Mutating a minibinder against a DUF402 domain-containing protein

The target was a DUF402 domain-containing protein from Caldilineaceae, possibly a single domain of it, and the binder was a 78-residue miniprotein. All structures and outcomes described here are predictions from a structural model, plausible but not verified by measurement.

Target sequence: MPRTLTVVATKADGAWYRTWQAYVERHDANLLVTVGVPGSHTLDRERGDWTMKNYIRAHYWFDRPLNLLEVFAPDGTLVQIYVNVGSLPVLDGDRLTFADYELDVSLEGDGPPRLLDEDEFAAAIERYGYSTEFQAYCRAAAQEALALAASWTPGTAPVVPPLPDSRQP

Starting design: MKKLEELRQVVKDMFKMHRRARKLAREAGEDMSFKEFQKINRALQEIESSLFYLSQEVDKLLRRAERLLKSSGKDKEQ

Predicted structure:
């Protein structure tokens, strides 16, 4: 059986935000690649428990303030490239943790990548006390995310077994 | 106030140097295993966290100082 991780996203104050499980596809010195599968559950602070409908291959760089997701429909069709701006991730055993810094990049179809959630970032500045310097740090990461999405060559659709029945973890 | 503004500038430079260190670590780690470079990557994450906290505290002090300079009383009862 492939190795499974629990991914924990927090907000900048360390408060829990979202949790899901994923298979490890690749684990290199600076890169961890995971695959979430259809039918698995995501625990979300605001949305509650919801079921993934797509394969999500996530790329976590231990030295980059971003993670890139390839979203595949169940039939293997790539539907989205999505890049979150967040903290450098920490891997402790089978738990990967990172903070979400609100800025996101989305690329769908043949359009250019777009920076999203600027209003959420503006609210986060006040809520979490983002300094001008940290805002610049996040905006530089967002520019890196835009460039990365624009030049990204997606991998092939994932081939992984479904997770065991997650109705009852 | 002037020293706090200098500290803010130093913090900005520390974020830039952190980015440079991350790039060099990524390049150096391309030929190494995760285990060989894990401590460097962990240290880079810890530095990011510390820079966030430092920048947050410097910003709080600068905002408080700016409010005090603009108010006629300069000292307020809690």
């Amino acid at each position: 059986m492939p190795r499974t991780l629990t991914v924990v996203a927090t907000k900048a104050d360390g408060a829990w935000y979202r949790t899901w499980q994923a298979y490890v596809e690749r684990h290199d010195a600076n890169l961890l690649v995971t695959v979430g599968v259809p039918g698995s559950h995501t625990l979300d602070r605001e949305r509650g428990d919801w079921t993934m409908k797509n394969y999500i291959r996530a790329h976590y760089w231990f030295d980059r303030p971003l993670n890139l997701l390839e979203v595949f429909a169940p039939d293997g069709t790539l539907v989205q490239i999505y890049v979150n701006v967040g903290s450098l991730p920490v891997l402790d055993g089978d738990r990967l943790t990172f903070a979400d810094y609100e800025l996101d990049v989305s690329l769908e179809g043949d359009g250019p990548p777009r920076l999203l959630d600027e209003d959420e970032f503006a609210a986060a500045i006040e809520r979490y006390g983002y300094s001008t310097e940290f805002q610049a740090y996040c905006r530089a990461a967002a520019q890196e995310a835009l460039a990365l999405a624009a030049s990204w060559t997606p991998g092939t659709a994932p081939v992984v077994p479904p997770l065991p029945d997650s109705r009852q973890p | 106030m002037k020293k706090l503004e200098e500290l803010r500038q130093v913090v900005k430079d520390m974020f830039k140097m952190h980015r440079r260190a991350r790039k060099l670590a990524r390049e150096a780690g391309e030929d190494m295993s995760f285990k060989e470079f894990q401590k460097i990557n962990r240290a880079l994450q810890e530095i990011e966290s510390s820079l966030f906290y430092l920048s947050q505290e410097v910003d709080k002090l600068l905002r408080r100082a700016e409010r005090l300079l603009k108010s006629s009383g300069k000292d307020k009862e809690q």

The starting design laid two helices against the target. On the first, R8 formed a salt bridge with the target's E133, and F15 rested against E133, F134 and Y137. Further along, the binder's R22 and R26 met the target loop that carries D63.

The second helix began with F34 against the target's H27, A29 and F62. The binder's N41 hydrogen-bonded to N30, R42 paired with D92, and Q45 and E48 lay along the target stretch from S87 to V90. Beyond them, the binder's F52 leaned on Y130 and F134, while S55, Q56 and D59 met the target around Y128 and S131.

Each trial made one mutation in the baseline, meaning the best design up to that point, and was judged against it.

1. For the mutation S33L, in the loop between the binder's helices, predicted binding weakened relative to the baseline. The serine had only grazed the target's A29, and with leucine the binder could not be placed reliably. So faint a contact explained little, though a small polar residue may have suited the turn better than a bulky hydrophobic one. S33 was kept.

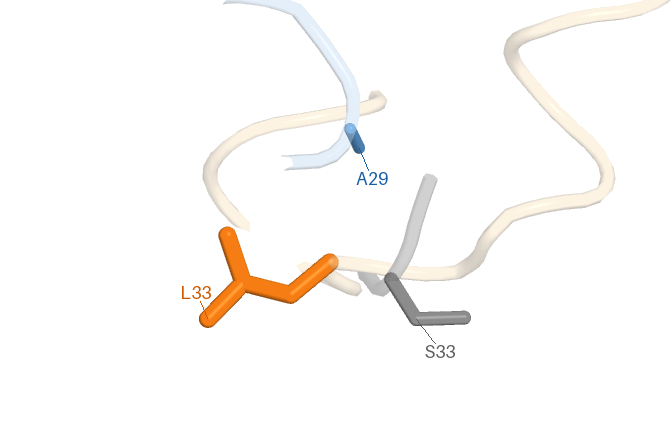
S33L beside the target's A29, with the old side chain in gray, the new one in orange and target residues in blue. The close-ups each come from a single predicted structure, whose polar contacts are dashed; the discussion ignores those that don't recur across predictions.

2. It seemed from the model that the R8K variant, altered in the first helix, bound more strongly than the baseline. Arginine had lain against the target's E133 and formed a salt bridge with it. Lysine kept both interactions and added a hydrogen bond to T132, while the binder's K12 also settled against E133. The compact amino group may have fitted this acidic spot better than arginine's broad tip. Although the binder's D59 now sat near the like charge of E133, R8K entered the baseline.

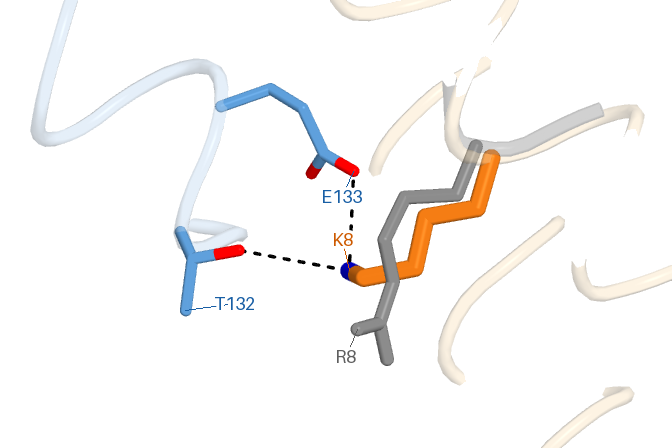
R8K with the target's T132 and E133.

3. When it came to D59E, in the second helix, predicted binding got better. Aspartate had rested on the target's S131. Glutamate, one carbon longer, did the same and also hydrogen-bonded to the backbone of T132, though it remained near E133. Elsewhere, the binder's R19 gained a salt bridge with the target's E144. The extra reach plausibly let the carboxylate find a backbone partner, and D59E was carried forward.

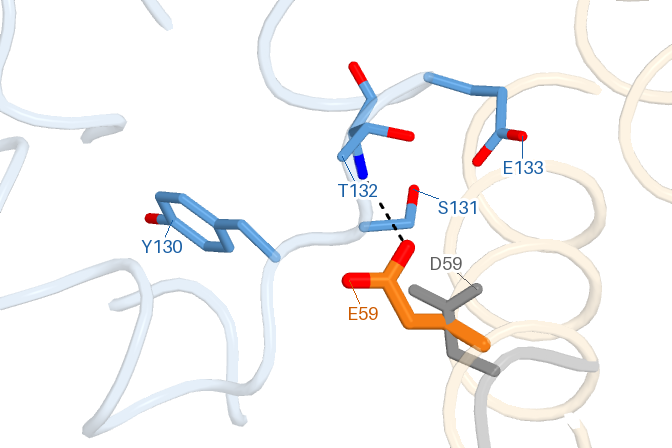
D59E with the target's Y130, S131, T132 and E133.

4. The predicted affinity conferred by R26K, in the first helix, trailed far behind that of the baseline. Arginine had lain against the target's D63, with its own backbone hydrogen-bonded to N30 and D63. Lysine retained only the packing on D63. The binder's N41 also lost its bond to N30, E48 its packing on L88, and E59 its bond to T132. These scattered losses suggested that arginine helped seat the whole binder, despite the nearby positive charge of the target's R64. R26 stayed.

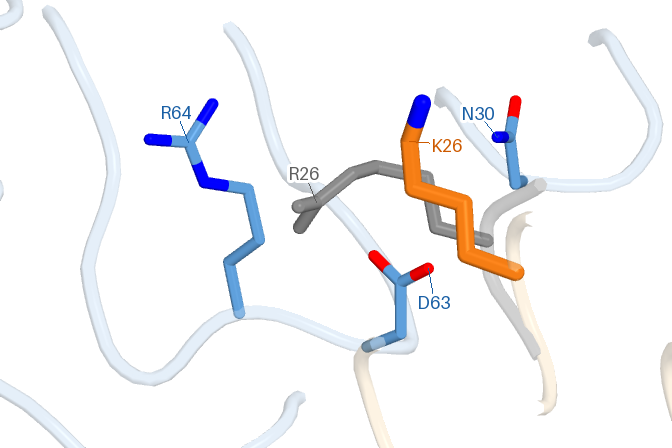
R26K with the target's N30, D63 and R64.

5. Variant S55E, in the second helix, was predicted to be strongly affinity-lowering. Serine had hydrogen-bonded to the target's S131, whereas the glutamate variant found no dependable position on the target. A longer, charged side chain probably crowded a close approach and may have been repelled by the target's E133. The serine remained.

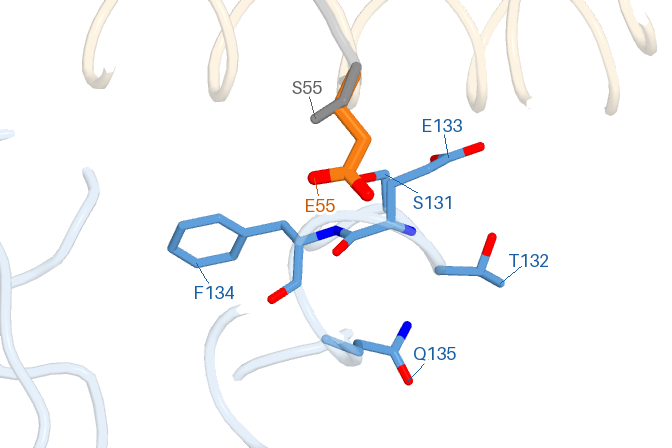
S55E, with the variant laid onto the earlier design's pose, beside the target's S131, T132, E133, F134 and Q135.

6. With the mutation E59R, back on the second helix, computed binding weakened greatly relative to the baseline. Glutamate had touched the target's S131 and bonded to the backbone of T132, but with arginine no trustworthy complex emerged. A positive charge might seem a natural partner for the target's E133. However, arginine's side chain cannot accept a hydrogen bond from a backbone amide, which may have mattered more. E59 was retained.

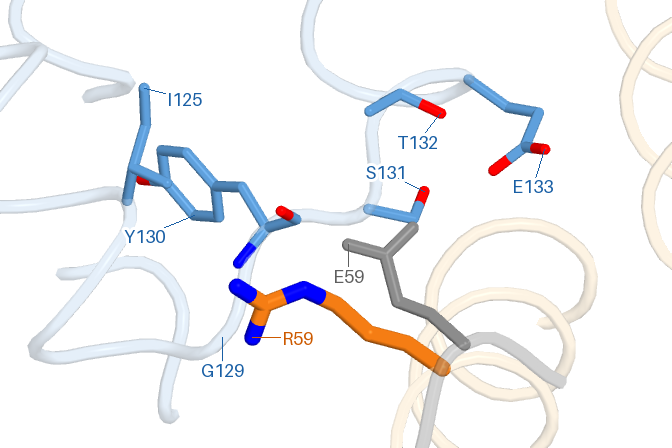
E59R with the target's I125, G129, Y130, S131, T132 and E133.

7. It seemed from the model that the E59N variant bound far less strongly than the baseline. Asparagine still touched the target's S131 and removed the like-charge pairing with E133, but it made no bond to the T132 backbone. The salt bridge from the binder's R19 to E144 vanished too. Being shorter and neutral, asparagine apparently could not replace the carboxylate, so the baseline stood.

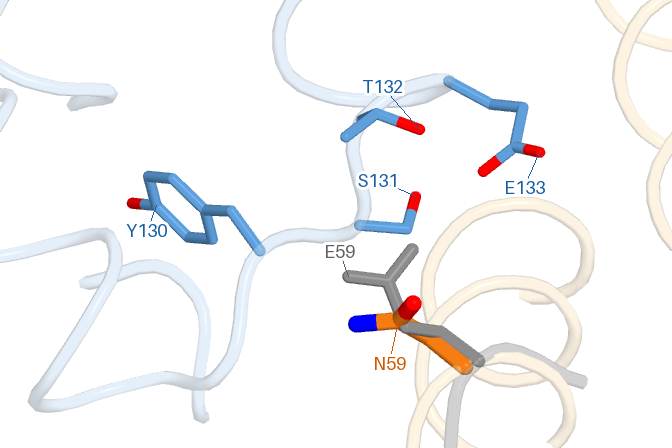
E59N with the target's Y130, S131, T132 and E133.

8. As for E59W, predicted binding got much worse. Tryptophan spread across the target's I125, G129, Y130 and S131, and the binder's R63 gained a salt bridge with E126, but glutamate's bond to T132 was gone. Broader packing did not make up for the change. Taken together, the variants at this position suggested a preference for an acid with enough reach, and E59 stayed.

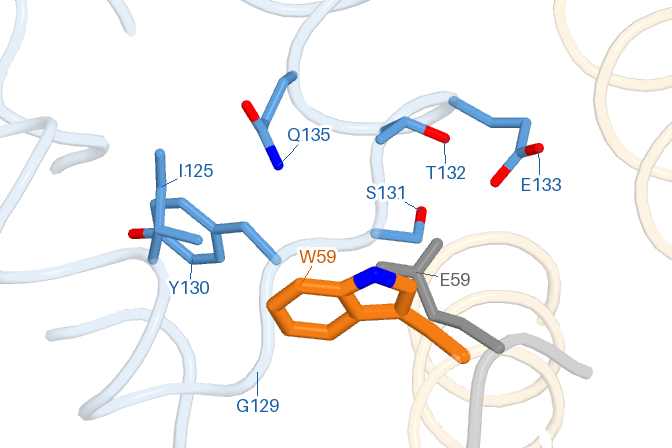
E59W with the target's I125, G129, Y130, S131, T132, E133 and Q135.

9. The predicted affinity conferred by Q45F, midway along the second helix, roughly equalled that of the baseline. Glutamine had lain on the target's L88, P89 and V90 and hydrogen-bonded to the P89 backbone. Phenylalanine kept only the packing on L88 and V90. The binder's Q56 and E59 gained bonds to the G129 backbone and T132, respectively, while K12 lost its packing on E133 and E48 on L88. An aromatic ring suits such hydrophobic neighbours, and the gains and losses may have cancelled. Q45 was left in place.

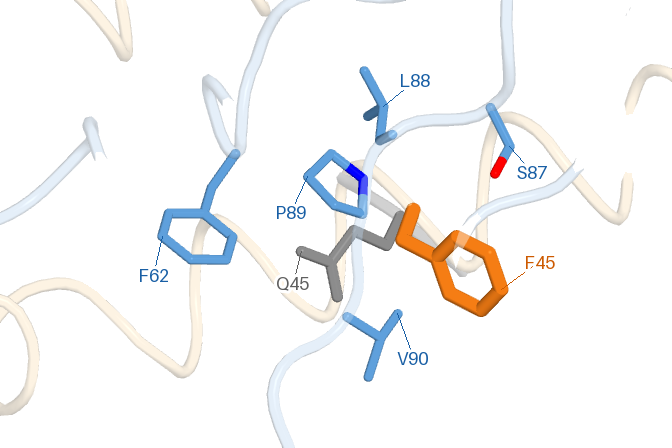
Q45F with the target's F62, S87, L88, P89 and V90.

10. Variant H18I, in the first helix, was predicted to be sharply affinity-lowering. Histidine had only brushed the target's L88 and Y137, yet the isoleucine variant had no clear docked position. Those light contacts did not account for so large an effect. The branched side chain may have disturbed how the binder's helices sat together, and H18 was kept.

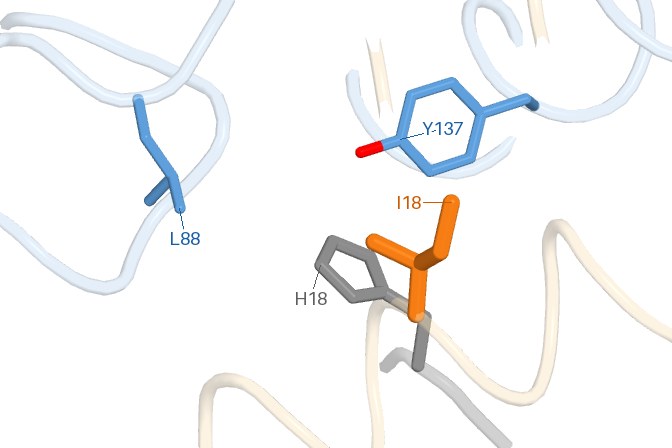
H18I with the target's L88 and Y137.

11. For the mutation K12A, also in the first helix, predicted binding was essentially unchanged relative to the baseline. Lysine had leaned on the target's E133 without forming a salt bridge, and alanine hardly reached it. That contact appeared dispensable, perhaps because the binder's K8 already supplied the charge partner. With nothing gained, K12 remained.

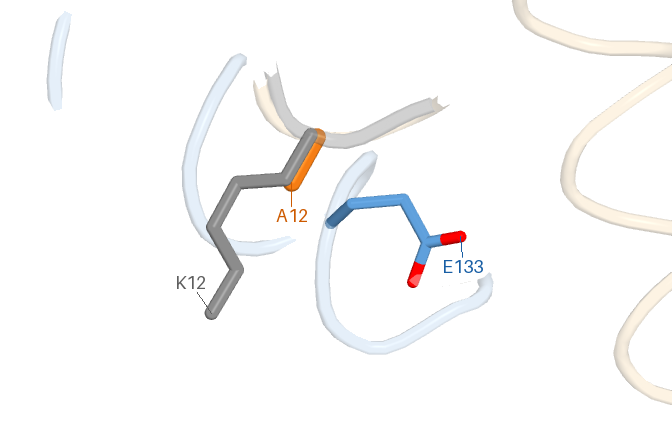
K12A with the target's E133.

12. It seemed from the model that the F15M variant, one helical turn further on, bound much less strongly than the baseline. Phenylalanine had nestled against the target's E133, F134 and Y137, while methionine left the binder's placement uncertain. Both are hydrophobic, but a flexible chain probably could not stand in for a flat, rigid ring among aromatic neighbours. F15 was retained.

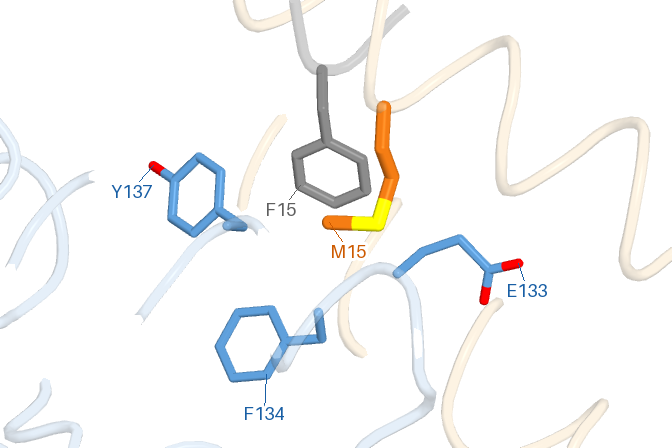
F15M with the target's E133, F134 and Y137.

13. When it came to D31K, at the end of the first helix, predicted binding got better. Neither aspartate nor lysine touched the target consistently, so contacts offered no explanation. Reversing the charge may have helped at a distance, since the target is acidic overall, or it may have steadied the helix end. D31K joined the baseline.

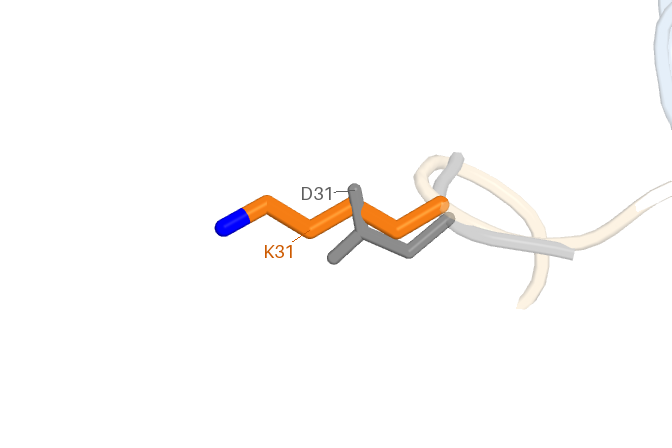
D31K, with no target residue close enough to be drawn.

14. The predicted affinity conferred by R22N, in the first helix, fell far short of the baseline's. Arginine had hydrogen-bonded to the backbone of the target's D63 and stretched across D63, P65 and L88. Asparagine merely touched D63, and the binder's N41 lost its bonds to N30 and the A29 backbone. New contacts, from the binder's R19 to Y137 and from Q38 to the L91 backbone, did not compensate. The site seemed to need arginine's length and hydrogen-bonding tip, so R22 stayed.

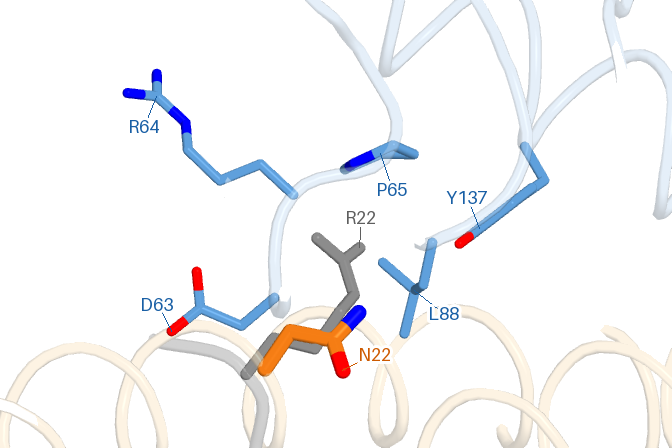
R22N with the target's D63, R64, P65, L88 and Y137.

15. Variant F37I, early in the second helix, was predicted to be affinity-enhancing. Both side chains rested on the target's A29, and the differences lay nearby. The binder's F34 gained contact with D28, and Q45 bonded to the F62 backbone. The binder's R26 moved against N30 and away from the like charge of R64, giving up its packing and backbone bond with D63 but holding a salt bridge to it. The smaller residue may have let this end of the binder settle more comfortably, and F37I was adopted.

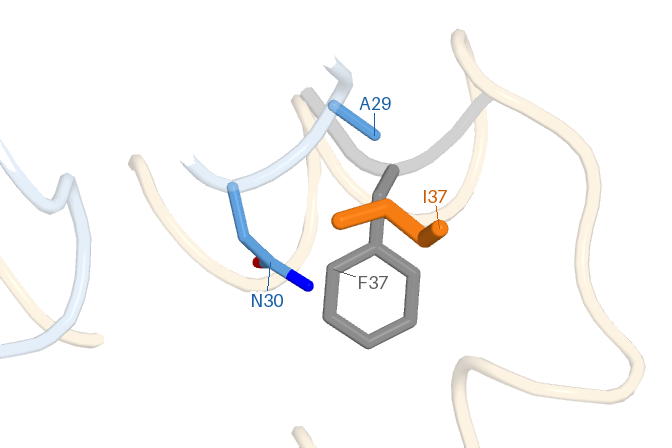
F37I with the target's A29 and N30.

The best design overall combined R8K, D31K, F37I and D59E. It was predicted to bind far better than the starting design, with a well-defined interface.

Final design: MKKLEELKQVVKDMFKMHRRARKLAREAGEKMSFKEIQKINRALQEIESSLFYLSQEVEKLLRRAERLLKSSGKDKEQ

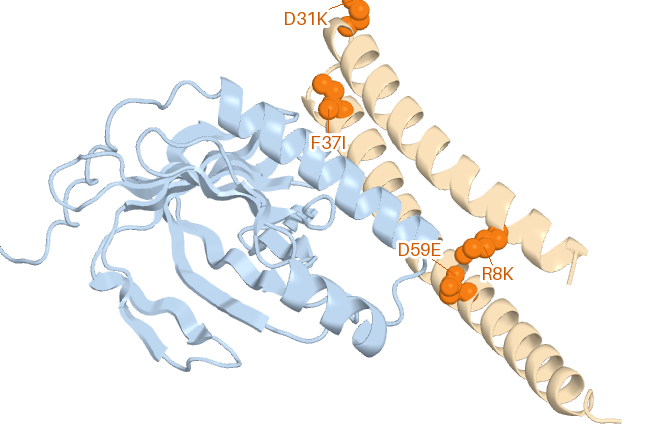
The whole final complex, with the target in pale blue, the binder in pale orange and the side chains that differ from the start as orange spheres.

The predictions favored a binder that held several patches of this target together. Around the target's E133, F134 and Y137, they favored lysine at binder position 8 and an aromatic ring at 15. Beside the target's S131, they favored a small serine at 55 and glutamate at 59, although that glutamate's bond to T132 did not persist in the final model, leaving its role uncertain. At the target's D63 loop, they favored arginine at both 22 and 26. Near A29, isoleucine was preferred to phenylalanine at 37, and away from direct contact, lysine was preferred to aspartate at 31.

The binder's F34 and F52 supplied further aromatic packing, and N41, R42, E48 and Q56 supplied polar links, but none was tested by mutation. Positions 12 and 45 each tolerated the one substitution tried. The predictions argued against shortening either arginine at the D63 loop, removing the ring at 15, placing a long acid at 55, or replacing the acid at 59. They also disfavored leucine at 33 and isoleucine at 18, where residues that scarcely touched the target still mattered.